Editing a minibinder against a Saprospiraceae FMN reductase

This site on FMN reductase from a Saprospiraceae bacterium poses a problem of mixed chemistry. Across its helices, strands and loops, aliphatic side chains lie among charged groups and amides. A binder has to cover the greasy parts without stripping polar groups of water and leaving them unpaired. Every structure and outcome here is a model's prediction, not a laboratory measurement.

The target: MKNRCTLIQASSRSNGDTGIFSNKLRQHFDVNFVDLNALQIGQYDYEEKNRDDDFIPTISNIINISDTIILLTPIYWYTMSGLLKTFLDRFTDLLKNEISTGRKLRGMNLGYMSVSNDENLSYDFEMPVRMSAEYLGMKYLGHEHFSVNGGWVSELSIEKLKKYMDKLTI

The starting 70-residue minibinder: SERDERIVALLDEYRDEAEEDGDHQAMFALFTAKAGIAHGKKSPEDILEFYADDGDEEMLAIFRRIFDEA

This is the structural model for those sequences.
């Protein structure tokens, strides 16, 4: 049985460096996996034009099988991917139209992982997700950054991954 | 394509059966595969490769059966 942890990959390229990192993570840890690029999740719409897309069934399924959600994103222009941002914007539906589903997020763990060629970041990458977790009543587990260079996950990144996952006690 | 539409229909049927059985992991796998194929973002071969790499022989067998039936 898979752990009650779901890894959400938010890259517009399913097989890019972010995908390489997620494959390495899944080789070491038995997590559920979601490729957001394979889903139809439209932008938040005040007129609910996207209400029947993949968002609600996806987040509902994740909640059913998980105690922990990990967001995995490449870095685009010093922040999360547009795909991840679109997904997070849809959480507004959980506060308005799907309140019972949104309440189930309370007490869940939320992790945040980023991938780039750089080993470290010198700026506050995590703030939007940290504050979103706090607002939703989720337990924010912190951010960690991982390096993938030329299709290879660095040895330092593997060490950081193991330390991060050990802290989750999943 | 006509085959993709047939595949999506079969994925829905298998998902409904998994729901009746309370198999939430299979429901999730079938839902994500359907979404990827229906939106032209994944091929049957992509799905088979993912579950082969993942080592999930039960889901791999189910997807092979669906894709062979279509």
């Amino acid at each position: 049985m898979k752990n009650r942890c779901t890894l959400i990959q938010a890259s517009s390229r399913s097989n890019g460096d972010t995908g390489i990192f997620s494959n390495k993570l899944r080789q070491h840890f038995d997590v559920n996996f979601v490729d957001l690029n394979a889903l139809q999740i439209g932008q938040y719409d005040y007129e609910e034009k996207n209400r029947d897309d993949d968002f609600i069934p996806t987040i509902s399924n994740i909640i059913n099988i998980s105690d922990t959600i990990i967001l995995l994103t490449p870095i685009y222009w010093y922040t999360m991917s547009g795909l991840l941002k679109t997904f997070l914007d849809r959480f507004t539906d959980l506060l308005k139209n799907e309140i019972s589903t949104g309440r189930k997020l309370r007490g869940m763990n939320l992790g945040y992982m980023s991938v780039s060629n750089d080993e470290n970041l010198s700026y506050d990458f995590e703030m939007p997700v940290r504050m979103s977790a706090e607002y939703l009543g989720m337990k924010y587990l912190g951010h960690e950054h991982f390096s993938v260079n030329g299709g290879w996950v660095s040895e330092l990144s593997i060490e950081k991954l193991k330390k991060y996952m050990d802290k989750l006690t999943i | 394509s006509e085959r993709d539409e047939r595949i999506v229909a079969l994925l829905d049927e298998y998902r409904d059966e998994a729901e009746e059985d309370g198999d939430h992991q299979a429901m999730f796998a079938l839902f994500t595969a359907k979404a990827g194929i229906a939106h032209g973002k994944k091929s049957p071969e992509d799905i088979l490769e993912f579950y082969a790499d993942d080592g999930d022989e039960e889901m791999l067998a189910i997807f092979r059966r669906i894709f062979d039936e279509a």

Each mutant is built on the best design so far, the reference, and compared with it. Edited positions are the binder's, and the residues they touch are the target's.

The first edit, F28L, shrinks a ring on binder helix 2 that lies against Val34, Asn61, Ile62 and Ile65. Predicted affinity rises, and this mutant becomes the reference. Leucine keeps Val34 and Ile65 and adds Asn32, while the binder's Gln25 gains hydrogen bonds to the target's Asp30 and Val31 backbone. The smaller side chain may let the helix settle closer.

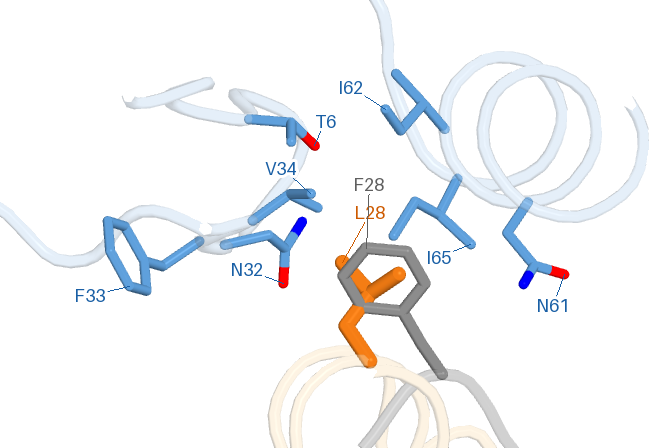
F28L near the target's Val34, Asn61 and Ile65, with the old side chain gray, the new one orange and target residues blue. Each close-up shows one of several predicted models, with close polar atoms joined by dashes; the description keeps to bonds found in a majority of the models.

Next come A35F and H39Q, also on helix 2. Ala35 grazes Ala38, Leu39 and Asp54, while His39 rests against Gln40 and hydrogen-bonds to Asp54. The pair is expected to hurt badly. The model cannot place this binder reliably, so crowding by the ring and loss of the histidine's bond both remain guesses.

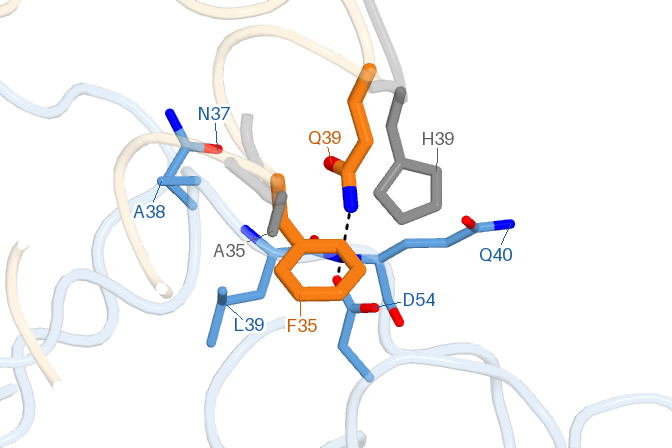
A35F and H39Q with the target's Ala38, Leu39, Gln40 and Asp54.

F31M replaces the ring covering Pro57 and Thr58. Predicted affinity falls sharply. Methionine reaches the same residues, but the binder's Gln25 loses its hydrogen bonds. A flat, rigid ring probably braces the helix better than a flexible chain can.

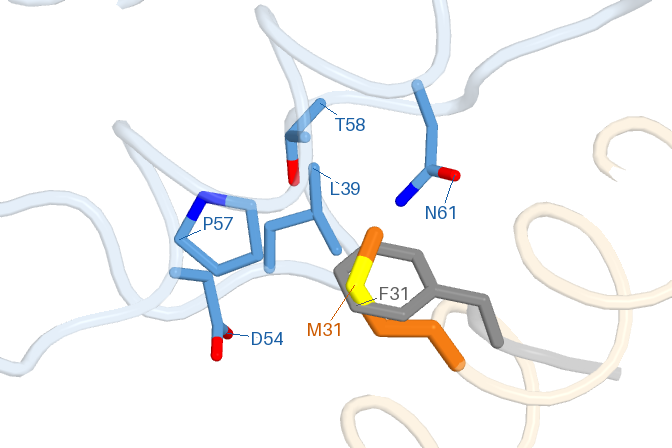
F31M beside the target's Pro57 and Thr58.

Q25K arrives with D54A. Gln25 hydrogen-bonds to Asp30 and the Val31 backbone, and the binder's Asp54, on helix 3, bonds to Asn23 and forms a salt bridge with Arg26. By the model, this mutant is more likely to bind, and it takes over as the reference. Lys25 pairs with Asp30 and lies along Val31 and Asn32, while Ala54 only brushes the target. The new ion pair may outweigh the lost one, but neither edit is tested alone.

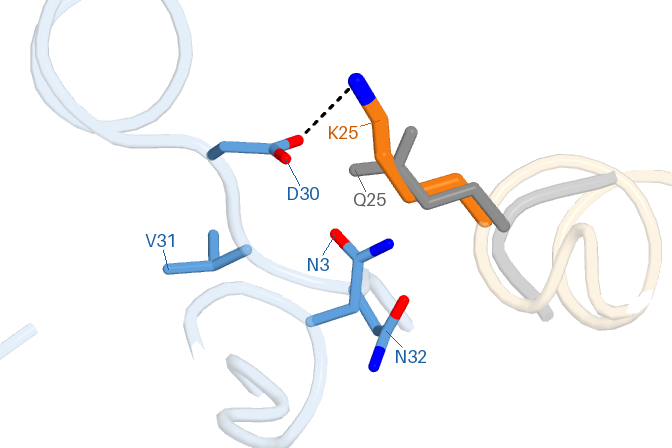
Q25K with the target's Asp30, Val31 and Asn32.

F31I alters the ring over Pro57 and Thr58, and K42A trims a loop lysine that bonds to Ser14 and leans on Ala38. Binding is predicted to suffer greatly, and no dependable arrangement emerges. Losing the ring is suspect after the methionine result, though the lysine could matter as much.

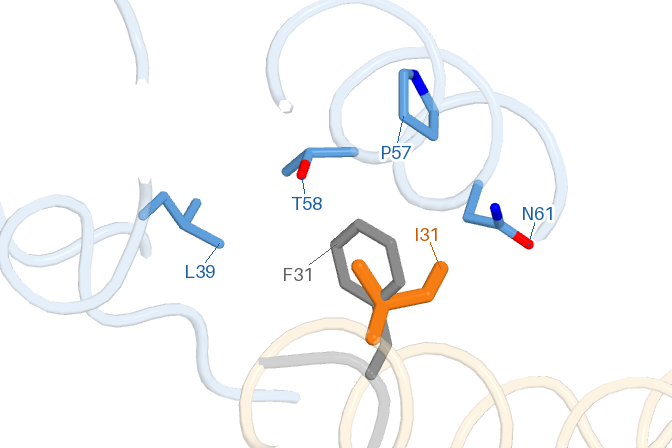
F31I near the target's Pro57, Thr58 and Asn61.

Y51K and D53N change helix 3 residues that only skim the target, Tyr51 at Arg26 and Asp53 at Asn15 and Asn23. Predicted affinity holds steady, and the reference stays. Asn53 remains marginal, and Lys51 brings a like charge near Arg26, perhaps tolerated because water can screen it.

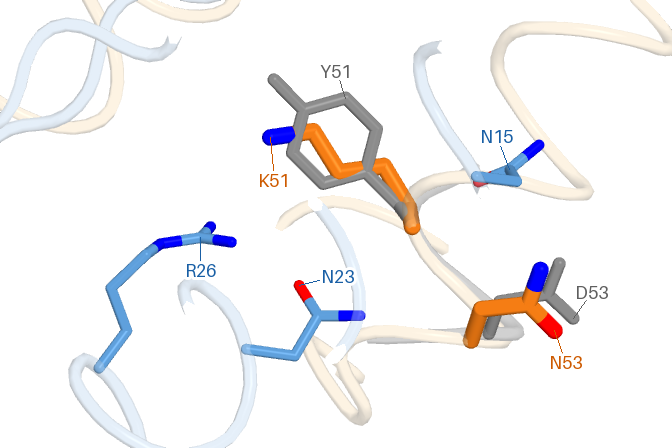
Y51K and D53N with the target's Asn15, Asn23 and Arg26.

H24Y enlarges a helix 2 ring that touches Ile65. The edit is expected neither to help nor to hurt, and is not kept. Tyrosine makes the same contact, so either ring seems to serve.

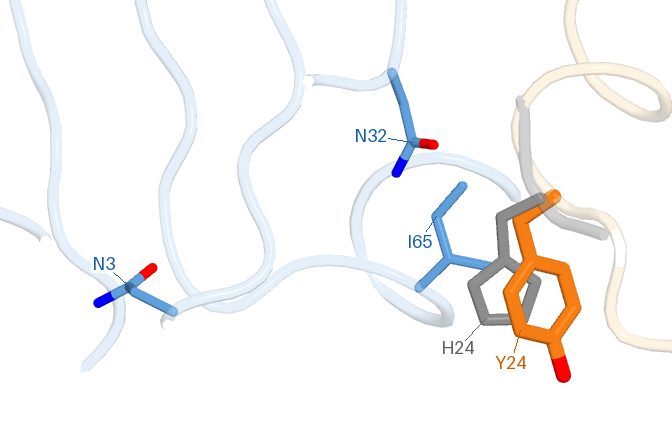
H24Y beside the target's Ile65.

D12E lengthens a helix 1 residue with no lasting target contact, and F50M replaces a helix 3 ring lying against Ser14 and Phe33. Predicted affinity rises substantially, making this the new reference. Glu12 stays clear of the target, while Met50 meets Asp35. The binder's Lys42 gains a salt bridge to that aspartate, and its Asp53 backbone bonds to the target's Gln27. A pliable chain may suit this polar patch better than a ring, although the edits come together.

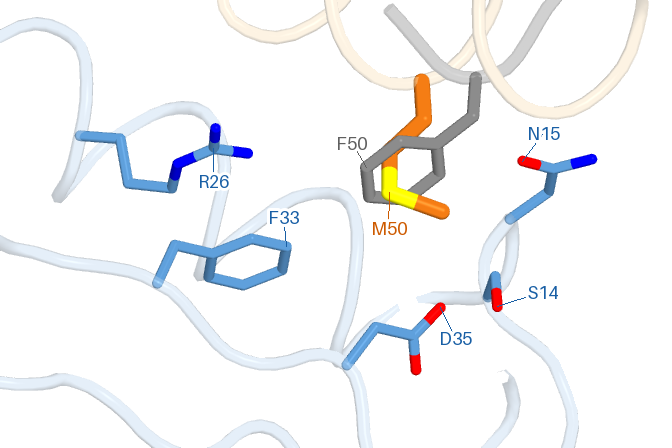
F50M among the target's Ser14, Phe33 and Asp35.

T32V and A54L add hydrophobic character. Thr32 sits loosely by the stretch from Phe33 to Leu39, and the binder's Ala54 touches Asn23. The model sees little difference, and neither is retained. Val32 engages Val34 and Leu54 extends to Arg26, but the binder's Met50 leaves Asp35, so gains and losses may cancel.

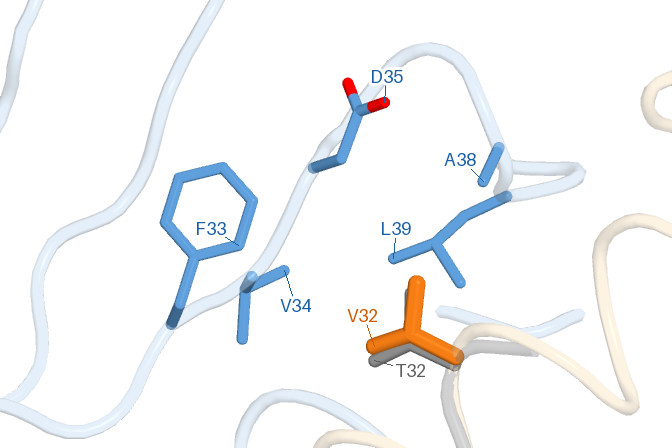
T32V near the target's Phe33, Val34 and Asp35.

E12D restores aspartate away from the interface, while L28M changes the leucine against Val34 and Ile65. Predicted binding is about the same, leaving the reference in place. Met28 keeps Ile65 and trades Val34 for Asn61, suggesting that either aliphatic chain fits. Since the reversion carries no evident cost, the earlier gain more likely came from Met50.

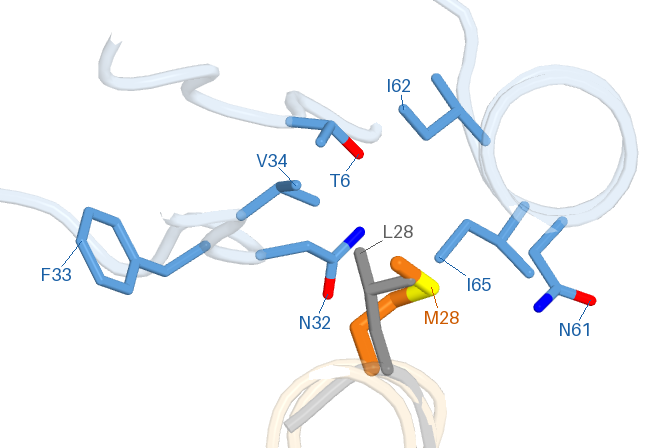
L28M with the target's Val34, Asn61 and Ile65.

M50I and Y51I put branched residues on helix 3, where Met50 touches Asp35 and Tyr51 grazes Arg26 and Phe33. This mutant is less likely to bind, by the model. Ile50 shifts to Ser14, Ile51 finds no stable partner, and the binder's Lys42 loses its salt bridge. Branching next to the backbone may seat this helix poorly.

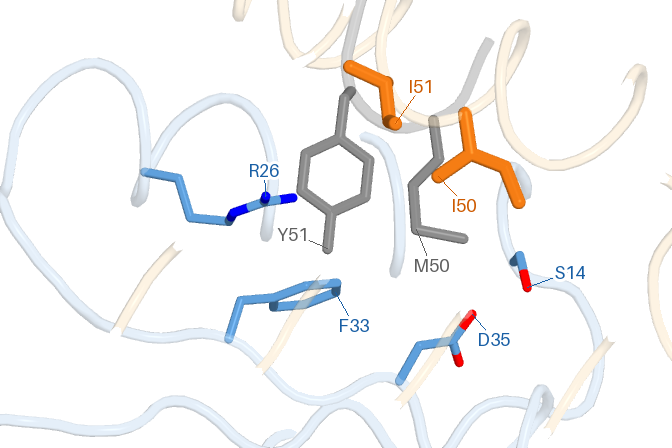
M50I and Y51I near the target's Ser14, Arg26, Phe33 and Asp35.

M50R and A54T make the residues touching Asp35 and Asn23, respectively, more polar. Predicted affinity hardly moves, and the reference stands. Arg50 hydrogen-bonds to Gln9, Asn15, Asn23 and nearby backbone, and Thr54 meets Asn23 and Arg26. The new bonds may be offset by Arg50 approaching the positive Arg26 and by the binder's Lys42 losing its salt bridge.

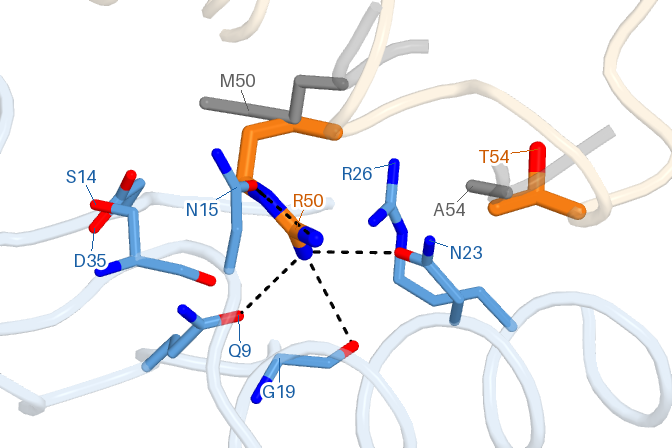
M50R and A54T with the target's Gln9, Asn15, Asn23 and Arg26.

D56K reverses the charge of a loop residue just within reach of Arg26. It is expected to hurt. Lys56 lies against that arginine and bonds to its backbone, but replacing an attractive charge with a repulsive one probably costs more than the bond returns.

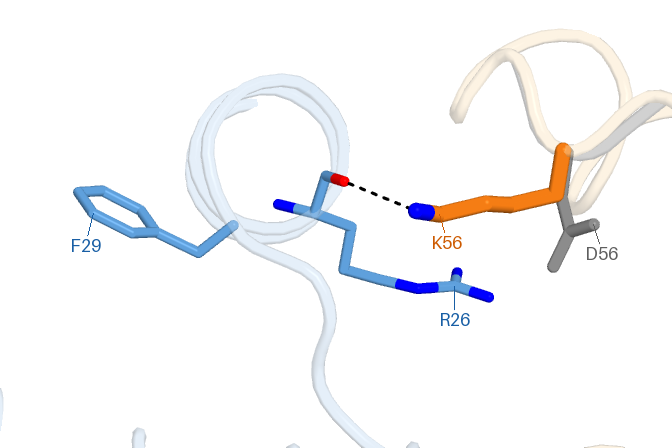
D56K beside the target's Arg26.

G36L adds a side chain where helix 2 makes a backbone-to-backbone hydrogen bond with Ala38. Predicted affinity drops steeply, and the model finds no convincing way to dock the binder. Glycine probably allows a closeness between the main chains that leucine obstructs.

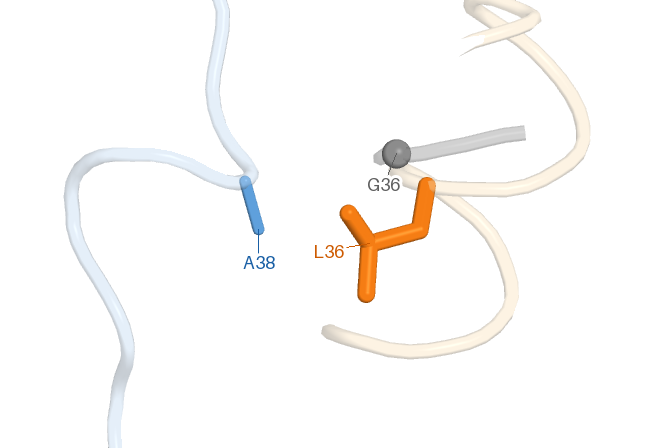
G36L next to the target's Ala38.

G36K changes the same glycine at Ala38, and M50W replaces the methionine at Asp35. By the model, binding becomes far less likely. Again the placement is uncertain. Losing glycine could be enough to explain this, so the tryptophan cannot be judged.

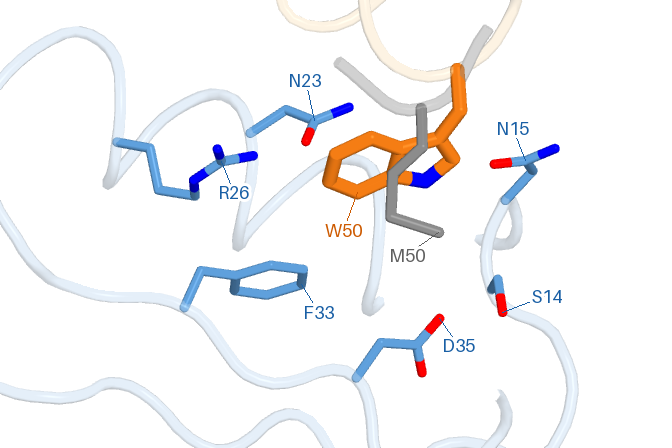
M50W among the target's Ser14, Arg26, Phe33 and Asp35.

K25Y removes the salt bridge to Asp30, and A54P alters the alanine touching Asn23. The predicted effect is negligible, and neither is adopted. Tyr25 lies across Val31 and Asn32, while Pro54 meets Asn23 and Arg26. The ring's surface contact may stand in for the ion pair.

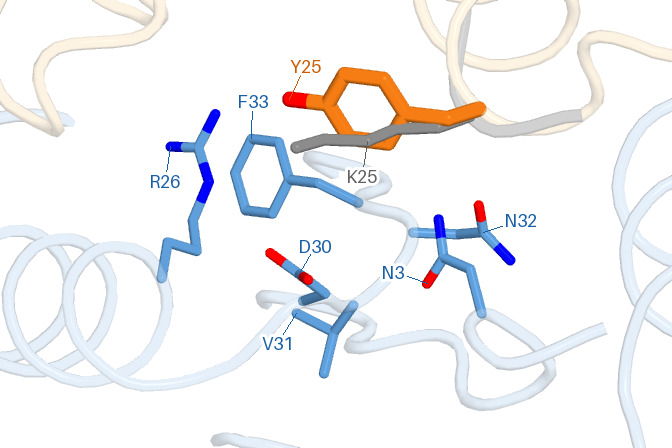
K25Y with the target's Asp30, Val31 and Asn32.

K41I and K42N replace neighboring loop lysines. Lys41 bonds to the Leu39 backbone and lies along Leu39 and Gln40, while Lys42 reaches Ser14, Asp35 and Ala38. The pair is expected to hurt severely. Ile41 rests on Asn37 and Ala38, and Asn42 scarcely reaches Ala38. The loop's hydrogen bonds and salt bridge are gone, the likely cause, though the blame cannot be divided.

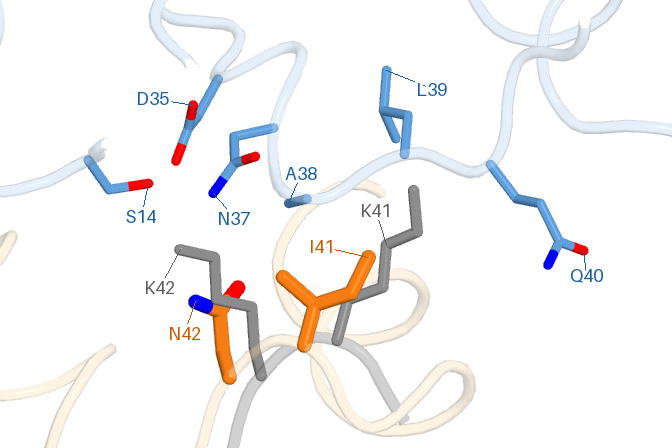
K41I and K42N near the target's Ser14, Asp35, Ala38 and Leu39.

G36D changes the glycine bonded to Ala38, and Y51H the tyrosine at the edge of Arg26 and Phe33. Predicted affinity falls a long way. His51 stays peripheral. Asp36 touches Ala38 without the backbone bond, and the binder's His39 loses its bond to the target's Asp54. Even a short side chain seems to pry the main chains apart.

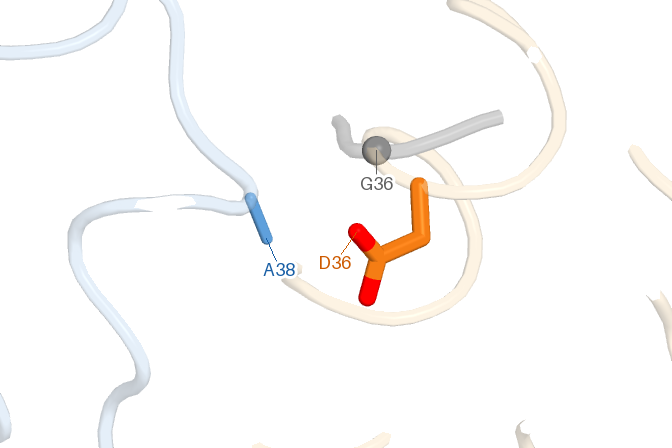
G36D beside the target's Ala38.

A35T enlarges the alanine near Ala38, Leu39 and Asp54, while K42Y replaces the lysine serving Ser14, Asp35 and Ala38. The model rates this mutant less likely to bind. Thr35 bonds to the Ala38 backbone, and Tyr42 offers Asp35 only a neutral hydrogen bond. The binder's Phe31 moves from Pro57 and Thr58 to Leu39, so a displaced helix and the lost charge may both contribute.

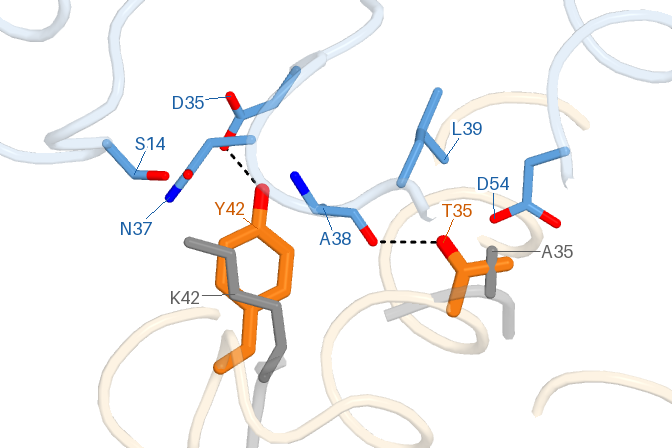
A35T and K42Y with the target's Ser14, Asp35, Ala38 and Leu39.

The best design carries D12E, Q25K, F28L, F50M and D54A. It is predicted to bind far better than the start, and its interface is modelled with confidence.

Its sequence: SERDERIVALLEEYRDEAEEDGDHKAMLALFTAKAGIAHGKKSPEDILEMYADAGDEEMLAIFRRIFDEA

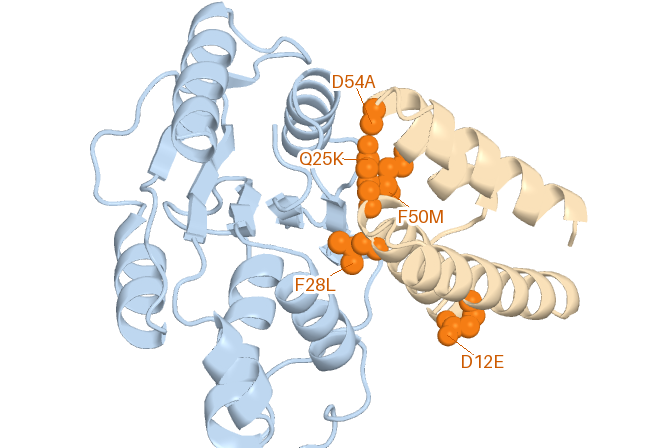
The whole final complex, with the target pale blue, the binder pale orange and side chains that differ from the start as orange spheres.

The predictions favor a binder whose helix 2 sits close to this target. That means Gly36 for the backbone bond to the target's Ala38, Phe31 over Pro57 and Thr58, and leucine or methionine at binder position 28 against Ile65, which the binder's His24 and Met27 also cover. Position 25 accepts a lysine facing the target's Asp30 or a tyrosine over Val31 and Asn32.

At the polar end, the model favors keeping the binder's Ala35, His39, Lys41 and Lys42, though these are only changed in paired edits. His39 bonds to the target's Asp54, and the long lysines reach its Leu39 backbone, Ser14 and Asp35. On helix 3, a flexible, unbranched residue such as methionine or arginine appears to suit position 50, while position 54 tolerates varied uncharged side chains. The things to avoid, by these predictions, are a side chain at binder position 36, loss of the ring at 31, stripping the loop of its lysines, and a positive charge at 56 beside the target's Arg26.